# Reshaping a nanobody against a Porphyromonas levii DUF4406 protein

Our starting design is a 124-residue nanobody that sits on its target mainly through two loops, CDR2 and CDR3. The target is a DUF4406 domain-containing protein from Porphyromonas levii, possibly just one domain of it.

Target sequence: MKQRIYISGPISGIPFDEAKIRFELAELKLRTAYPNAKMVNPTKHPLPKGMRWEWYMLIDLFLLSFCTHIYQLEGWENSDGAVIEERWSQHMKIKKVLLEPEKSLEKK

Starting nanobody: QVQLVESGGGLVQAGGSLRLSCAASRRTEDILGMAWFRQAPGKEREFVAKIGRYALKGTYGDSVKGRFTISRDKGKNTVYLQMDSLKPEDTAVYYCAAETKGYRYRYESEFAYWGQGTQVTVSS

Folding the sequences together gives this model.
Amino acid sequence: MKQRIYISGPISGIPFDEAKIRFELAELKLRTAYPNAKMVNPTKHPLPKGMRWEWYMLIDLFLLSFCTHIYQLEGWENSDGAVIEERWSQHMKIKKVLLEPEKSLEKK
Amino acid sequence: QVQLVESGGGLVQAGGSLRLSCAASRRTEDILGMAWFRQAPGKEREFVAKIGRYALKGTYGDSVKGRFTISRDKGKNTVYLQMDSLKPEDTAVYYCAAETKGYRYRYESEFAYWGQGTQVTVSS
């Protein structure tokens, strides 16, 4: 079964170009770690301007519902959308992706 | 229309603490989050702290990070700013603001409602 990985993190509340870069970097890291997985990056889908925040959230939760995994960017706890996505993923039993941290010099 | 009422300002010595409160005049589904800004005489308004309706943690300006804590009440129509380790540089009028849902591009927000402000004075 192919993995579908939803990327979750702060979008509103920071400049969109900054959010887009952070999500794209995460996508690159995930593609390296999971080369056969499909990536769902909410900063990439073109949505009409002028929709209510709730409609963007509904679309994102719909996309998340078809994912096998969720990857949470640093700062997700500060984001209303990312917190809602985390709670939804728990209800849907969507698994968390943990990228292996860079091995630090903390061996001792 | 939503009115924001700040309270808890006052005079305090350096190193002391204050707790500001901001209450919305009524609950409304349009408010996504609340924030604190401050403005000292002759200076531009500065972001202090923000917390979203559903977020687990607040976001802080660099000058107050580690010293100030924003929190919200269970009803989510009142927010607090706990200000610790106060410095004379924190002297300002502190304003509460409410971030609203809008028919805007998904990645933008605006602070549509503002309080009248409460004075905080930190003496040496």

Every structure and binding effect here is computed, and none is measured. Numbering runs sequentially along each chain, without an antibody scheme.

CDR2 lies along the target's Trp76 to Ile84, making backbone hydrogen bonds to Glu77, Asn78 and Asp80. In CDR3, Lys101 and Arg106 form salt bridges with the target's Glu54 and Asp60, while Tyr107 rests on its Ile11 and Phe16. CDR1 sets Leu32 against the target's Trp53.

Each candidate is built from, and compared with, the best design so far, which we call the reference.

## Arg106Ser

Status of Arg106Ser: predicted affinity is about level with the reference. This CDR3 arginine leans on the target's Tyr56 and pairs with its Asp60, whereas serine makes no lasting contact. The binder's Arg104 picks up both interactions, which probably cushions the loss. We keep the starting design.

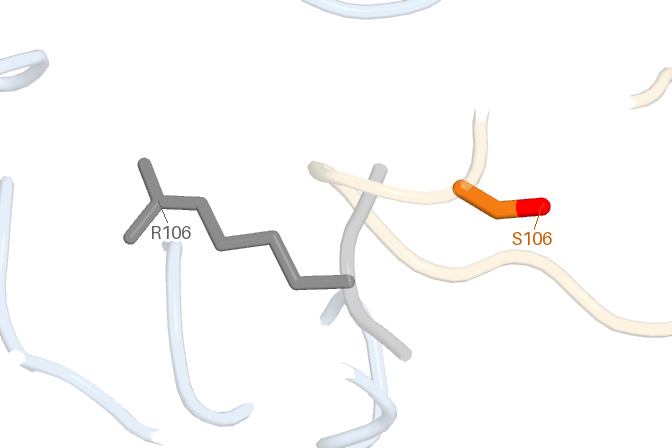
Arg106Ser, with the old binder laid onto the new pose and the old side chain gray, the new orange and target residues blue, though none is near enough to draw here. Dashes in these pictures mark polar contacts in a single prediction; the description keeps to bonds found in a majority of the models.

## Leu32Lys and Leu56Tyr

With Leu32Lys and Leu56Tyr, predicted association seems to improve. In CDR1, Lys32 trades leucine's contact with the target's Trp53 for a salt bridge to Glu54. In CDR2, tyrosine keeps leucine's contacts with the target's Trp76, Glu77 and Val83, and adds hydrogen bonds to Glu86 and Arg87, which a hydrocarbon side chain cannot offer. The binder's Arg104 also engages the target's Ile11, Tyr56 and Asp60, although other CDR3 contacts with Arg52 and Ile11 lapse. We cannot divide the credit, and both swaps enter the reference.

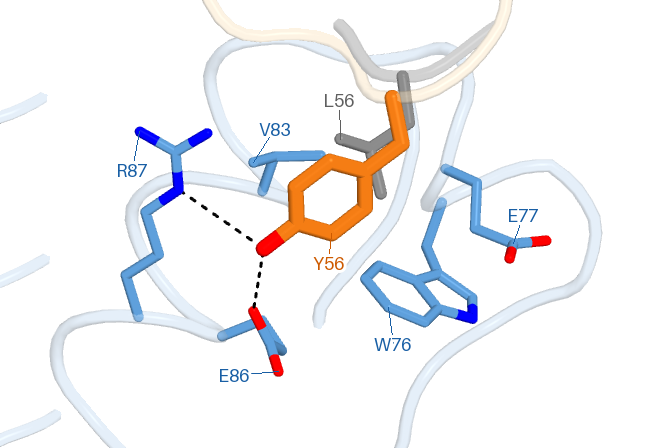
Leu56Tyr among the target's Trp76, Glu77, Val83, Glu86 and Arg87.

## Tyr54Thr

Honestly, the Tyr54Thr mutant looks like a large step backward in predicted binding. This CDR2 tyrosine lies against the target's Asp80 and Ile84, with a backbone hydrogen bond to Asp80. With threonine, no reliable placement emerges. The backbone atoms are still there, so the missing ring is the likely trouble. We keep tyrosine.

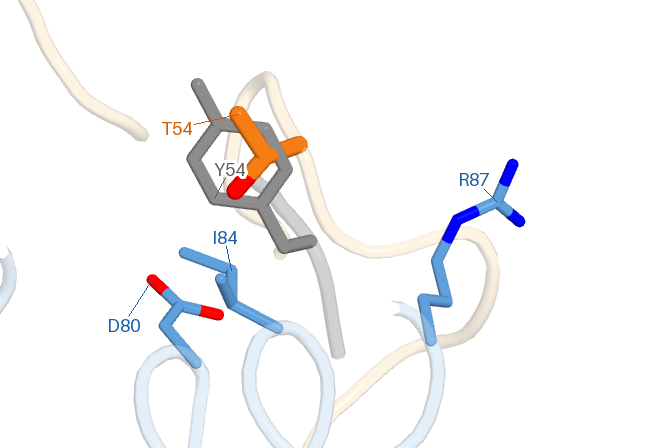
Tyr54Thr beside the target's Asp80, Ile84 and Arg87.

## Gly52Lys

Status of Gly52Lys: predicted affinity falls far below the reference. Gly52, in CDR2, only grazes the target's Asp80. You might expect lysine to pair with that acid, yet the complex cannot be modelled with confidence. Perhaps the loop has no room for a long side chain here. Glycine stays.

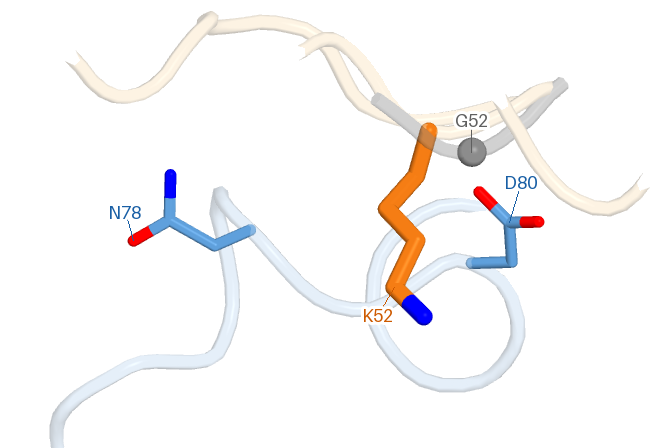
Gly52Lys near the target's Asn78 and Asp80.

## Tyr54Asp

With Tyr54Asp, predicted association seems to deteriorate sharply. Again the ring covering the target's Asp80 and Ile84 is gone, and the binder's placement becomes uncertain. A negative charge beside Asp80 could add repulsion, but neutral threonine fares badly too, so ring loss is the simpler explanation. We drop the swap.

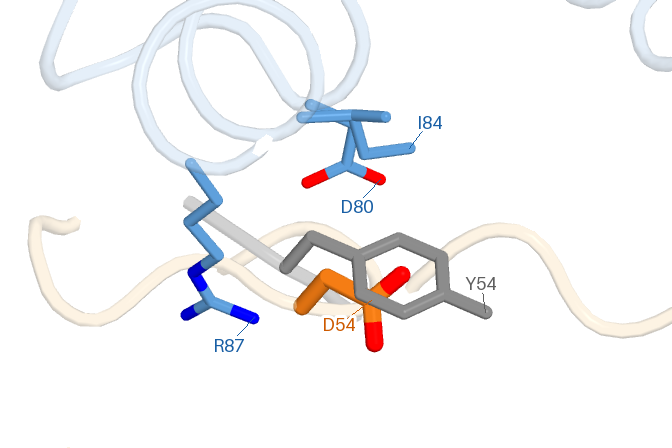
Tyr54Asp, laid onto the earlier pose, with the target's Asp80, Ile84 and Arg87.

## Gly52Arg

Honestly, the Gly52Arg mutant looks like a major setback for predicted binding. Where glycine skims the target's Asp80, arginine brushes Ser12, Gly13, Asn78 and Asp80 without gripping any. The salt bridge to the target's Glu54 passes from Lys32 to Lys101, and the binder's Tyr103 meets the target's Met51 and Arg52. As with lysine, bulk plausibly disturbs the fit, and we keep glycine.

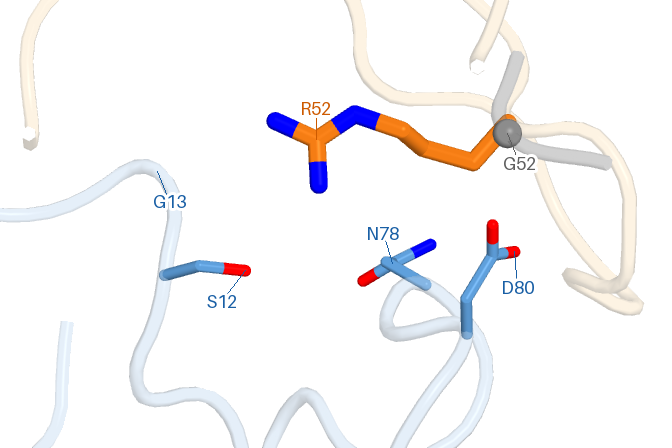
Gly52Arg with the target's Ser12, Gly13, Asn78 and Asp80.

## Tyr56Gln

Status of Tyr56Gln: expected affinity is greatly diminished. The binder's tyrosine covers the target's Trp76, Glu77 and Val83 while bonding to Glu86 and Arg87. Glutamine can also form hydrogen bonds, but yields no dependable docking. Presumably it lacks the nonpolar surface that both leucine and tyrosine supply. Tyrosine stays.

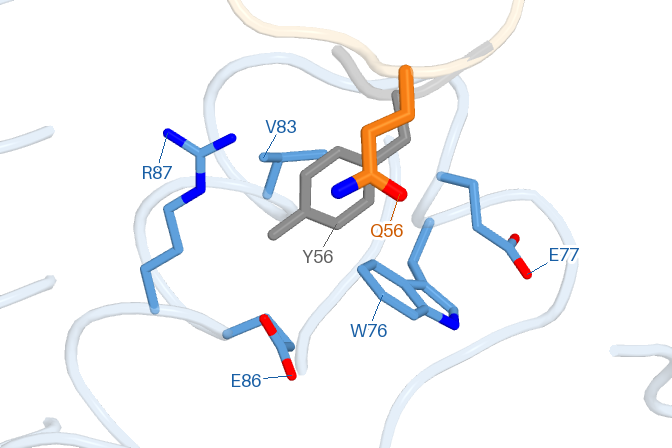
Tyr56Gln amid the target's Trp76, Glu77, Val83, Glu86 and Arg87.

## Tyr105Gly

With Tyr105Gly, modelled association seems to deteriorate. This CDR3 ring nestles against the target's Phe16, Lys49 and Tyr56, while glycine only skims Ser12, Met51, Trp53 and Tyr56. The binder shifts, and its Arg104 loses its packing against the target's Ile11 and Tyr56. Fresh contacts from binder residues 56, 106 and 107 apparently cannot replace the ring, so we keep it.

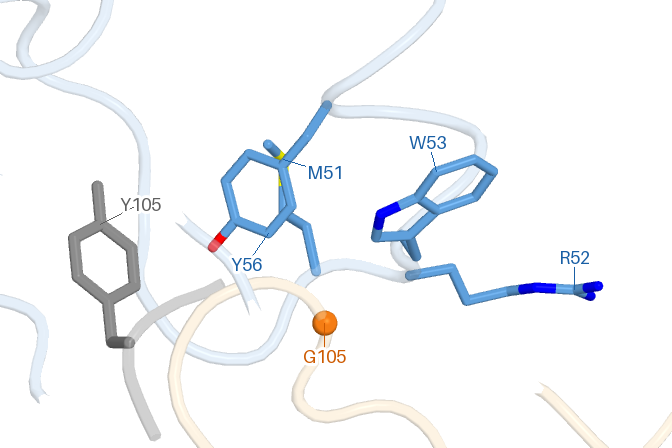
Tyr105Gly, with the old binder laid onto the new pose, near the target's Met51, Arg52, Trp53 and Tyr56.

## Tyr107His

Honestly, the Tyr107His mutant looks like an improvement in predicted binding. In the reference, this CDR3 tyrosine rests on the target's Gly13, Ile14 and Pro15. Histidine keeps only Ile14 and Pro15. A smaller ring may sit more comfortably on that loop, but the contacts alone do not explain the gain. His107 joins the reference.

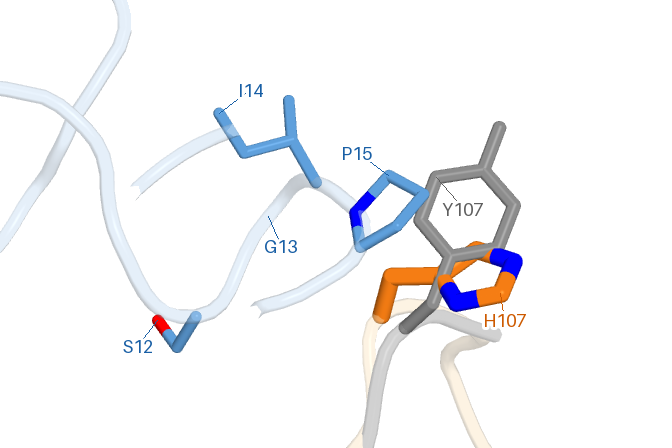
Tyr107His against the target's Ser12, Gly13, Ile14 and Pro15.

## Glu29Asp and Tyr103Trp

Status of Glu29Asp with Tyr103Trp: predicted affinity drops steeply. Position 29, in CDR1, holds no persistent contact either way. In CDR3, Tyr103 lightly touches the target's Ser12 and Trp53, while tryptophan settles on Gly50 and Met51. Meanwhile the binder's Thr59 leaves the target's Asn78, Arg104 loses its hydrogen bond to the target's Pro42 backbone, and Lys74 approaches the target's similarly charged Arg87. Those changes may outweigh the added packing. Neither swap is isolated, and neither is kept.

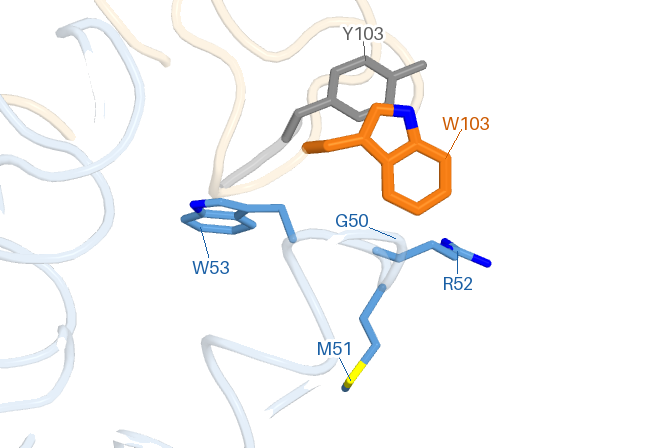
Tyr103Trp beside the target's Gly50, Met51, Arg52 and Trp53.

## Ala55Ser

With Ala55Ser, predicted association seems to deteriorate badly. Both residues sit in CDR2 against the target's Asn78 and make a backbone hydrogen bond to its Asp80, so the contacts leave the drop unexplained. One guess is that burying a hydroxyl without a partner is costly. Alanine stays.

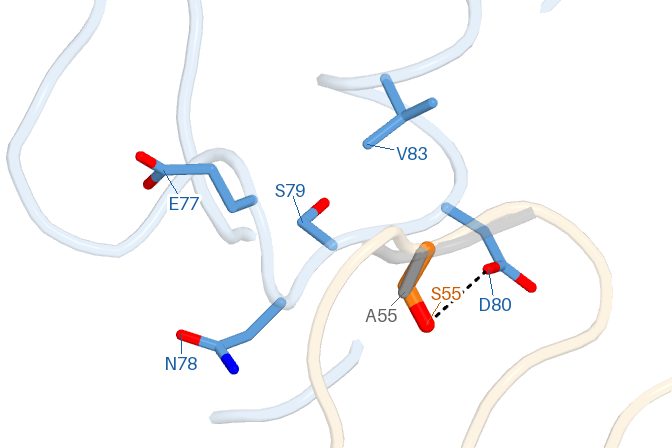
Ala55Ser alongside the target's Glu77, Asn78, Ser79, Asp80 and Val83.

## Tyr103Trp and Tyr105Phe

Honestly, the mutant with Tyr103Trp and Tyr105Phe looks like a step backward in predicted binding. Tryptophan again moves from the target's Ser12 and Trp53 to its Gly50 and Met51. Phenylalanine preserves tyrosine's contacts with the target's Phe16, Lys49 and Tyr56. Suspicion falls on the tryptophan, though we cannot exclude a cost from the lost hydroxyl at 105. We keep neither.

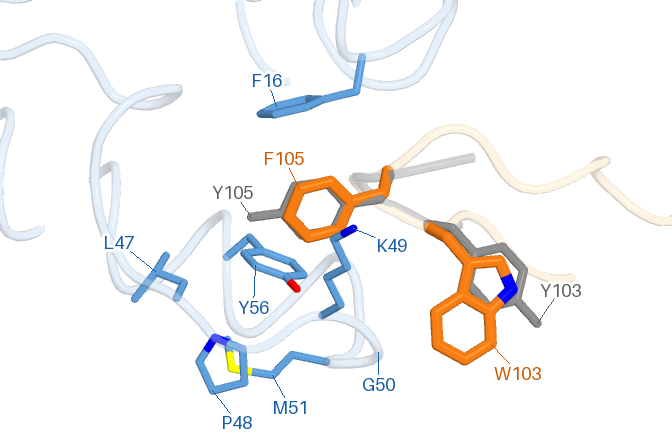
Tyr105Phe and Tyr103Trp with target residues including Phe16, Lys49, Gly50, Met51 and Tyr56.

## Tyr103Trp and Glu110Asp

Status of Tyr103Trp with Glu110Asp: computed affinity is far below the reference. Neither acid at CDR3 position 110 holds on to the target, and tryptophan merely brushes its Ser12, Met51 and Trp53. The binder's Thr59, Arg104 and Tyr105 lose contacts with the target's Asn78, Pro42 and Lys49, respectively. Every pairing with Trp103 has fared worse, which suggests the larger ring fits poorly, although it is never tested alone. We drop both swaps.

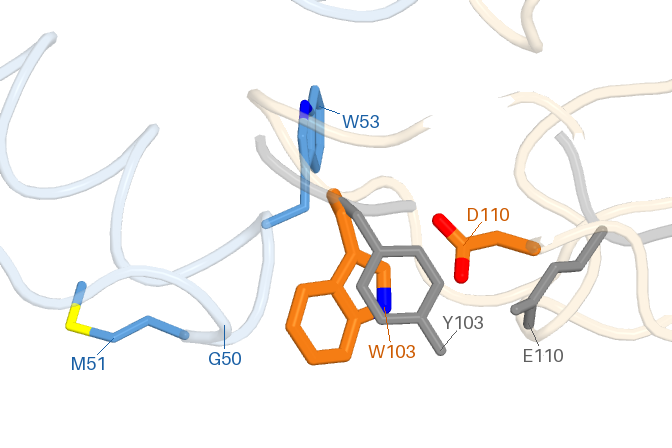
Tyr103Trp and Glu110Asp, with the target's Gly50, Met51 and Trp53.

## Tyr56Trp and His107Ile

With Tyr56Trp and His107Ile, predicted association seems to deteriorate severely. Tryptophan still meets the target's Trp76 and Val83, but loses tyrosine's hydrogen bonds to Glu77, Glu86 and Arg87. Next door, the binder's Lys57 loses its backbone bond and salt bridge to Glu77, and Arg104 lets go of the target's Pro42. Isoleucine extends histidine's footprint to the target's Ile11, Ser12 and Phe16. The lost polar network probably outweighs that packing, but the swaps are not separated. Neither carries forward.

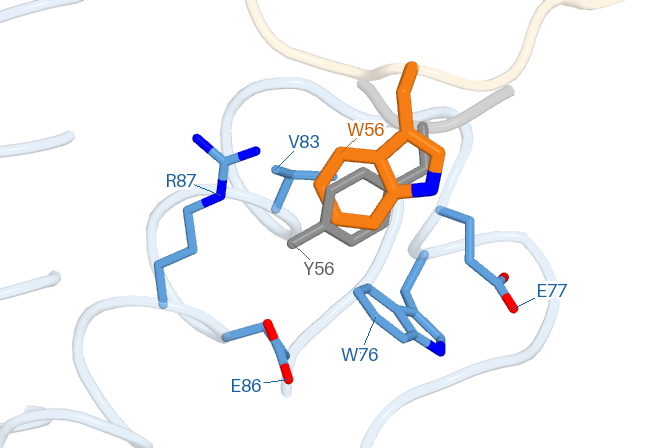
Tyr56Trp facing the target's Trp76, Glu77, Val83, Glu86 and Arg87.

## Gly58Leu

Honestly, the Gly58Leu mutant looks like a big step backward in predicted binding. The backbone of this CDR2 glycine hydrogen-bonds to the target's Asn78, and with leucine we get no trustworthy complex. That close approach may require glycine's small size or its backbone freedom. Glycine stays.

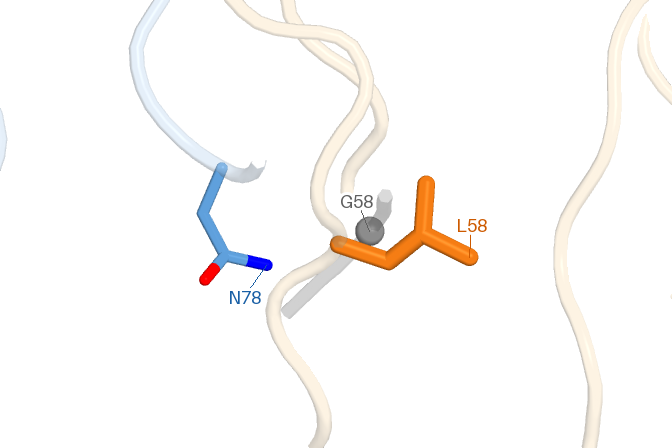
Gly58Leu, laid onto the earlier pose, next to the target's Asn78.

## Gly102Met

Status of Gly102Met: predicted affinity improves over the reference. This CDR3 glycine makes a backbone hydrogen bond with the target's Trp53. Methionine instead lays its side chain against that residue, and the binder's Tyr103 gains a backbone hydrogen bond to the target's Ser12. Covering an aromatic residue with a nonpolar chain is a plausible source of the gain. Met102 enters the reference.

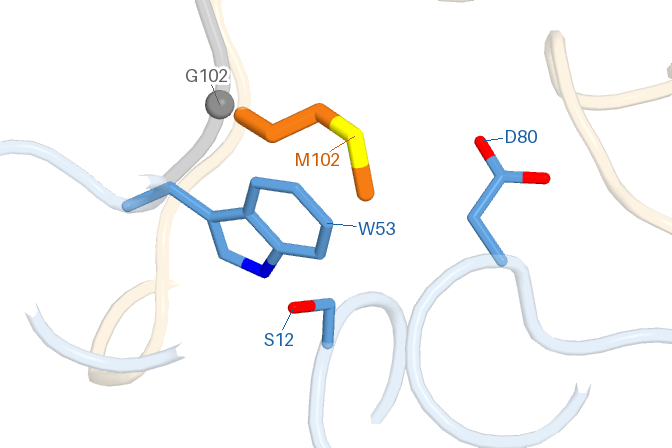
Gly102Met with the target's Ser12, Trp53 and Asp80.

## Met102Leu

With Met102Leu, predicted association seems to hold. Leucine covers the target's Trp53 as methionine does, while the bond from the binder's Tyr103 to the target's Ser12 disappears. That suggests the nonpolar contact matters more than this hydrogen bond. With no clear gain, we keep methionine.

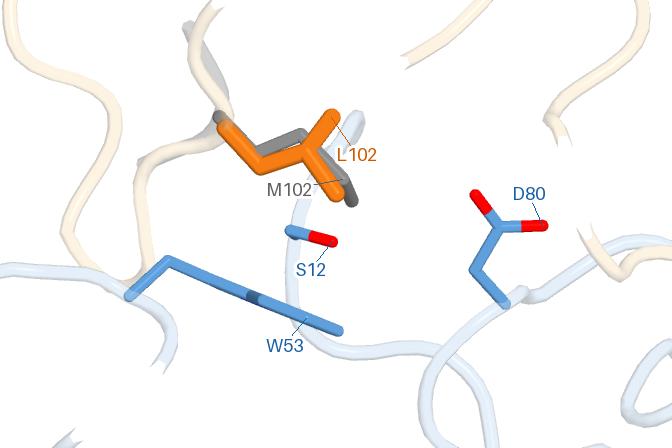
Met102Leu with the target's Ser12, Trp53 and Asp80.

## Tyr56Leu and Gly58Asp

Honestly, the mutant with Tyr56Leu and Gly58Asp looks much weaker in predicted binding. Its placement is unreliable, so we cannot follow the former contacts with the target's Trp76, Glu77 and Asn78. Leucine cannot make tyrosine's bonds to the target's Glu86 and Arg87, but the starting design docks with it. That points tentatively to Asp58, echoing the earlier replacement of this glycine. We keep neither swap.

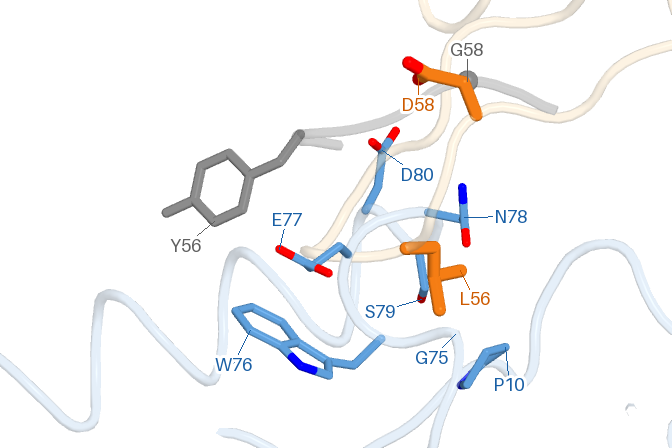
Tyr56Leu and Gly58Asp, laid onto the earlier pose, with target residues including Trp76, Glu77, Asn78 and Asp80.

## Tyr54Lys

Status of Tyr54Lys: expected affinity is greatly reduced. Lysine could in principle pair with the target's Asp80, yet no convincing arrangement appears once tyrosine stops covering Asp80 and Ile84. Neutral, acidic and basic replacements all fare badly, which suggests the ring itself matters. Tyrosine stays.

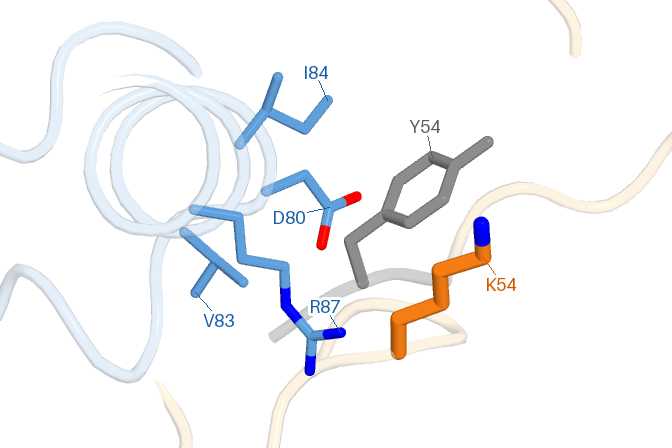
Tyr54Lys near the target's Asp80, Val83, Ile84 and Arg87.

## The resulting design

The best design overall carries Leu32Lys, Leu56Tyr, Gly102Met and Tyr107His. It is predicted to bind far better than the start, with a confidently modelled interface, although its framework Arg72 sits near the target's like-charged Arg87.

Final nanobody: QVQLVESGGGLVQAGGSLRLSCAASRRTEDIKGMAWFRQAPGKEREFVAKIGRYAYKGTYGDSVKGRFTISRDKGKNTVYLQMDSLKPEDTAVYYCAAETKMYRYRHESEFAYWGQGTQVTVSS

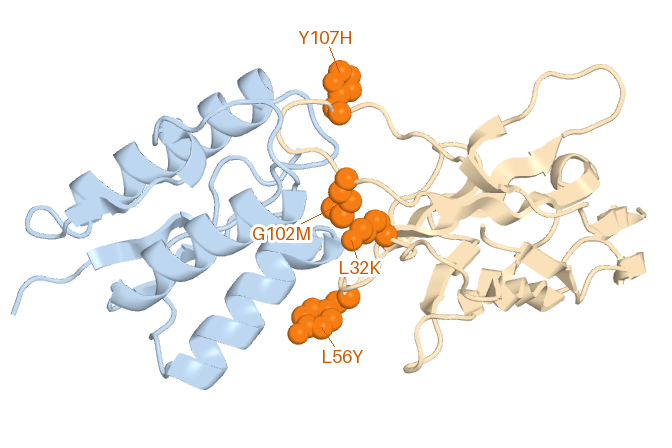
The whole final complex, with the target pale blue, the binder pale orange and side chains that differ from the start as orange spheres.

## What this target wants

The predictions favor a CDR2 whose backbone lies close against the target's Glu77, Asn78 and Asp80. That means glycine at binder positions 52 and 58, alanine at 55, and tyrosine at 54 over the target's Ile84. Tyrosine also suits 56, combining nonpolar contact at the target's Trp76 and Val83 with hydrogen bonds to Glu86 and Arg87.

The favored design meets the target's acids with positive side chains: Lys32 at Glu54, Lys57 at Glu77 and Arg104 at Asp60. In CDR3, the predictions prefer methionine or leucine at 102 against the target's Trp53, a ring at 105 against its Phe16, Lys49 and Tyr56, and histidine at 107 against its Ile14 and Pro15. Arg106 appears dispensable.

They argue against enlarging the CDR2 glycines, putting serine at 55 or glutamine at 56, and removing the rings at 54 or 105. Tryptophan at 56 or 103 also looks unpromising, though we see it only in paired swaps.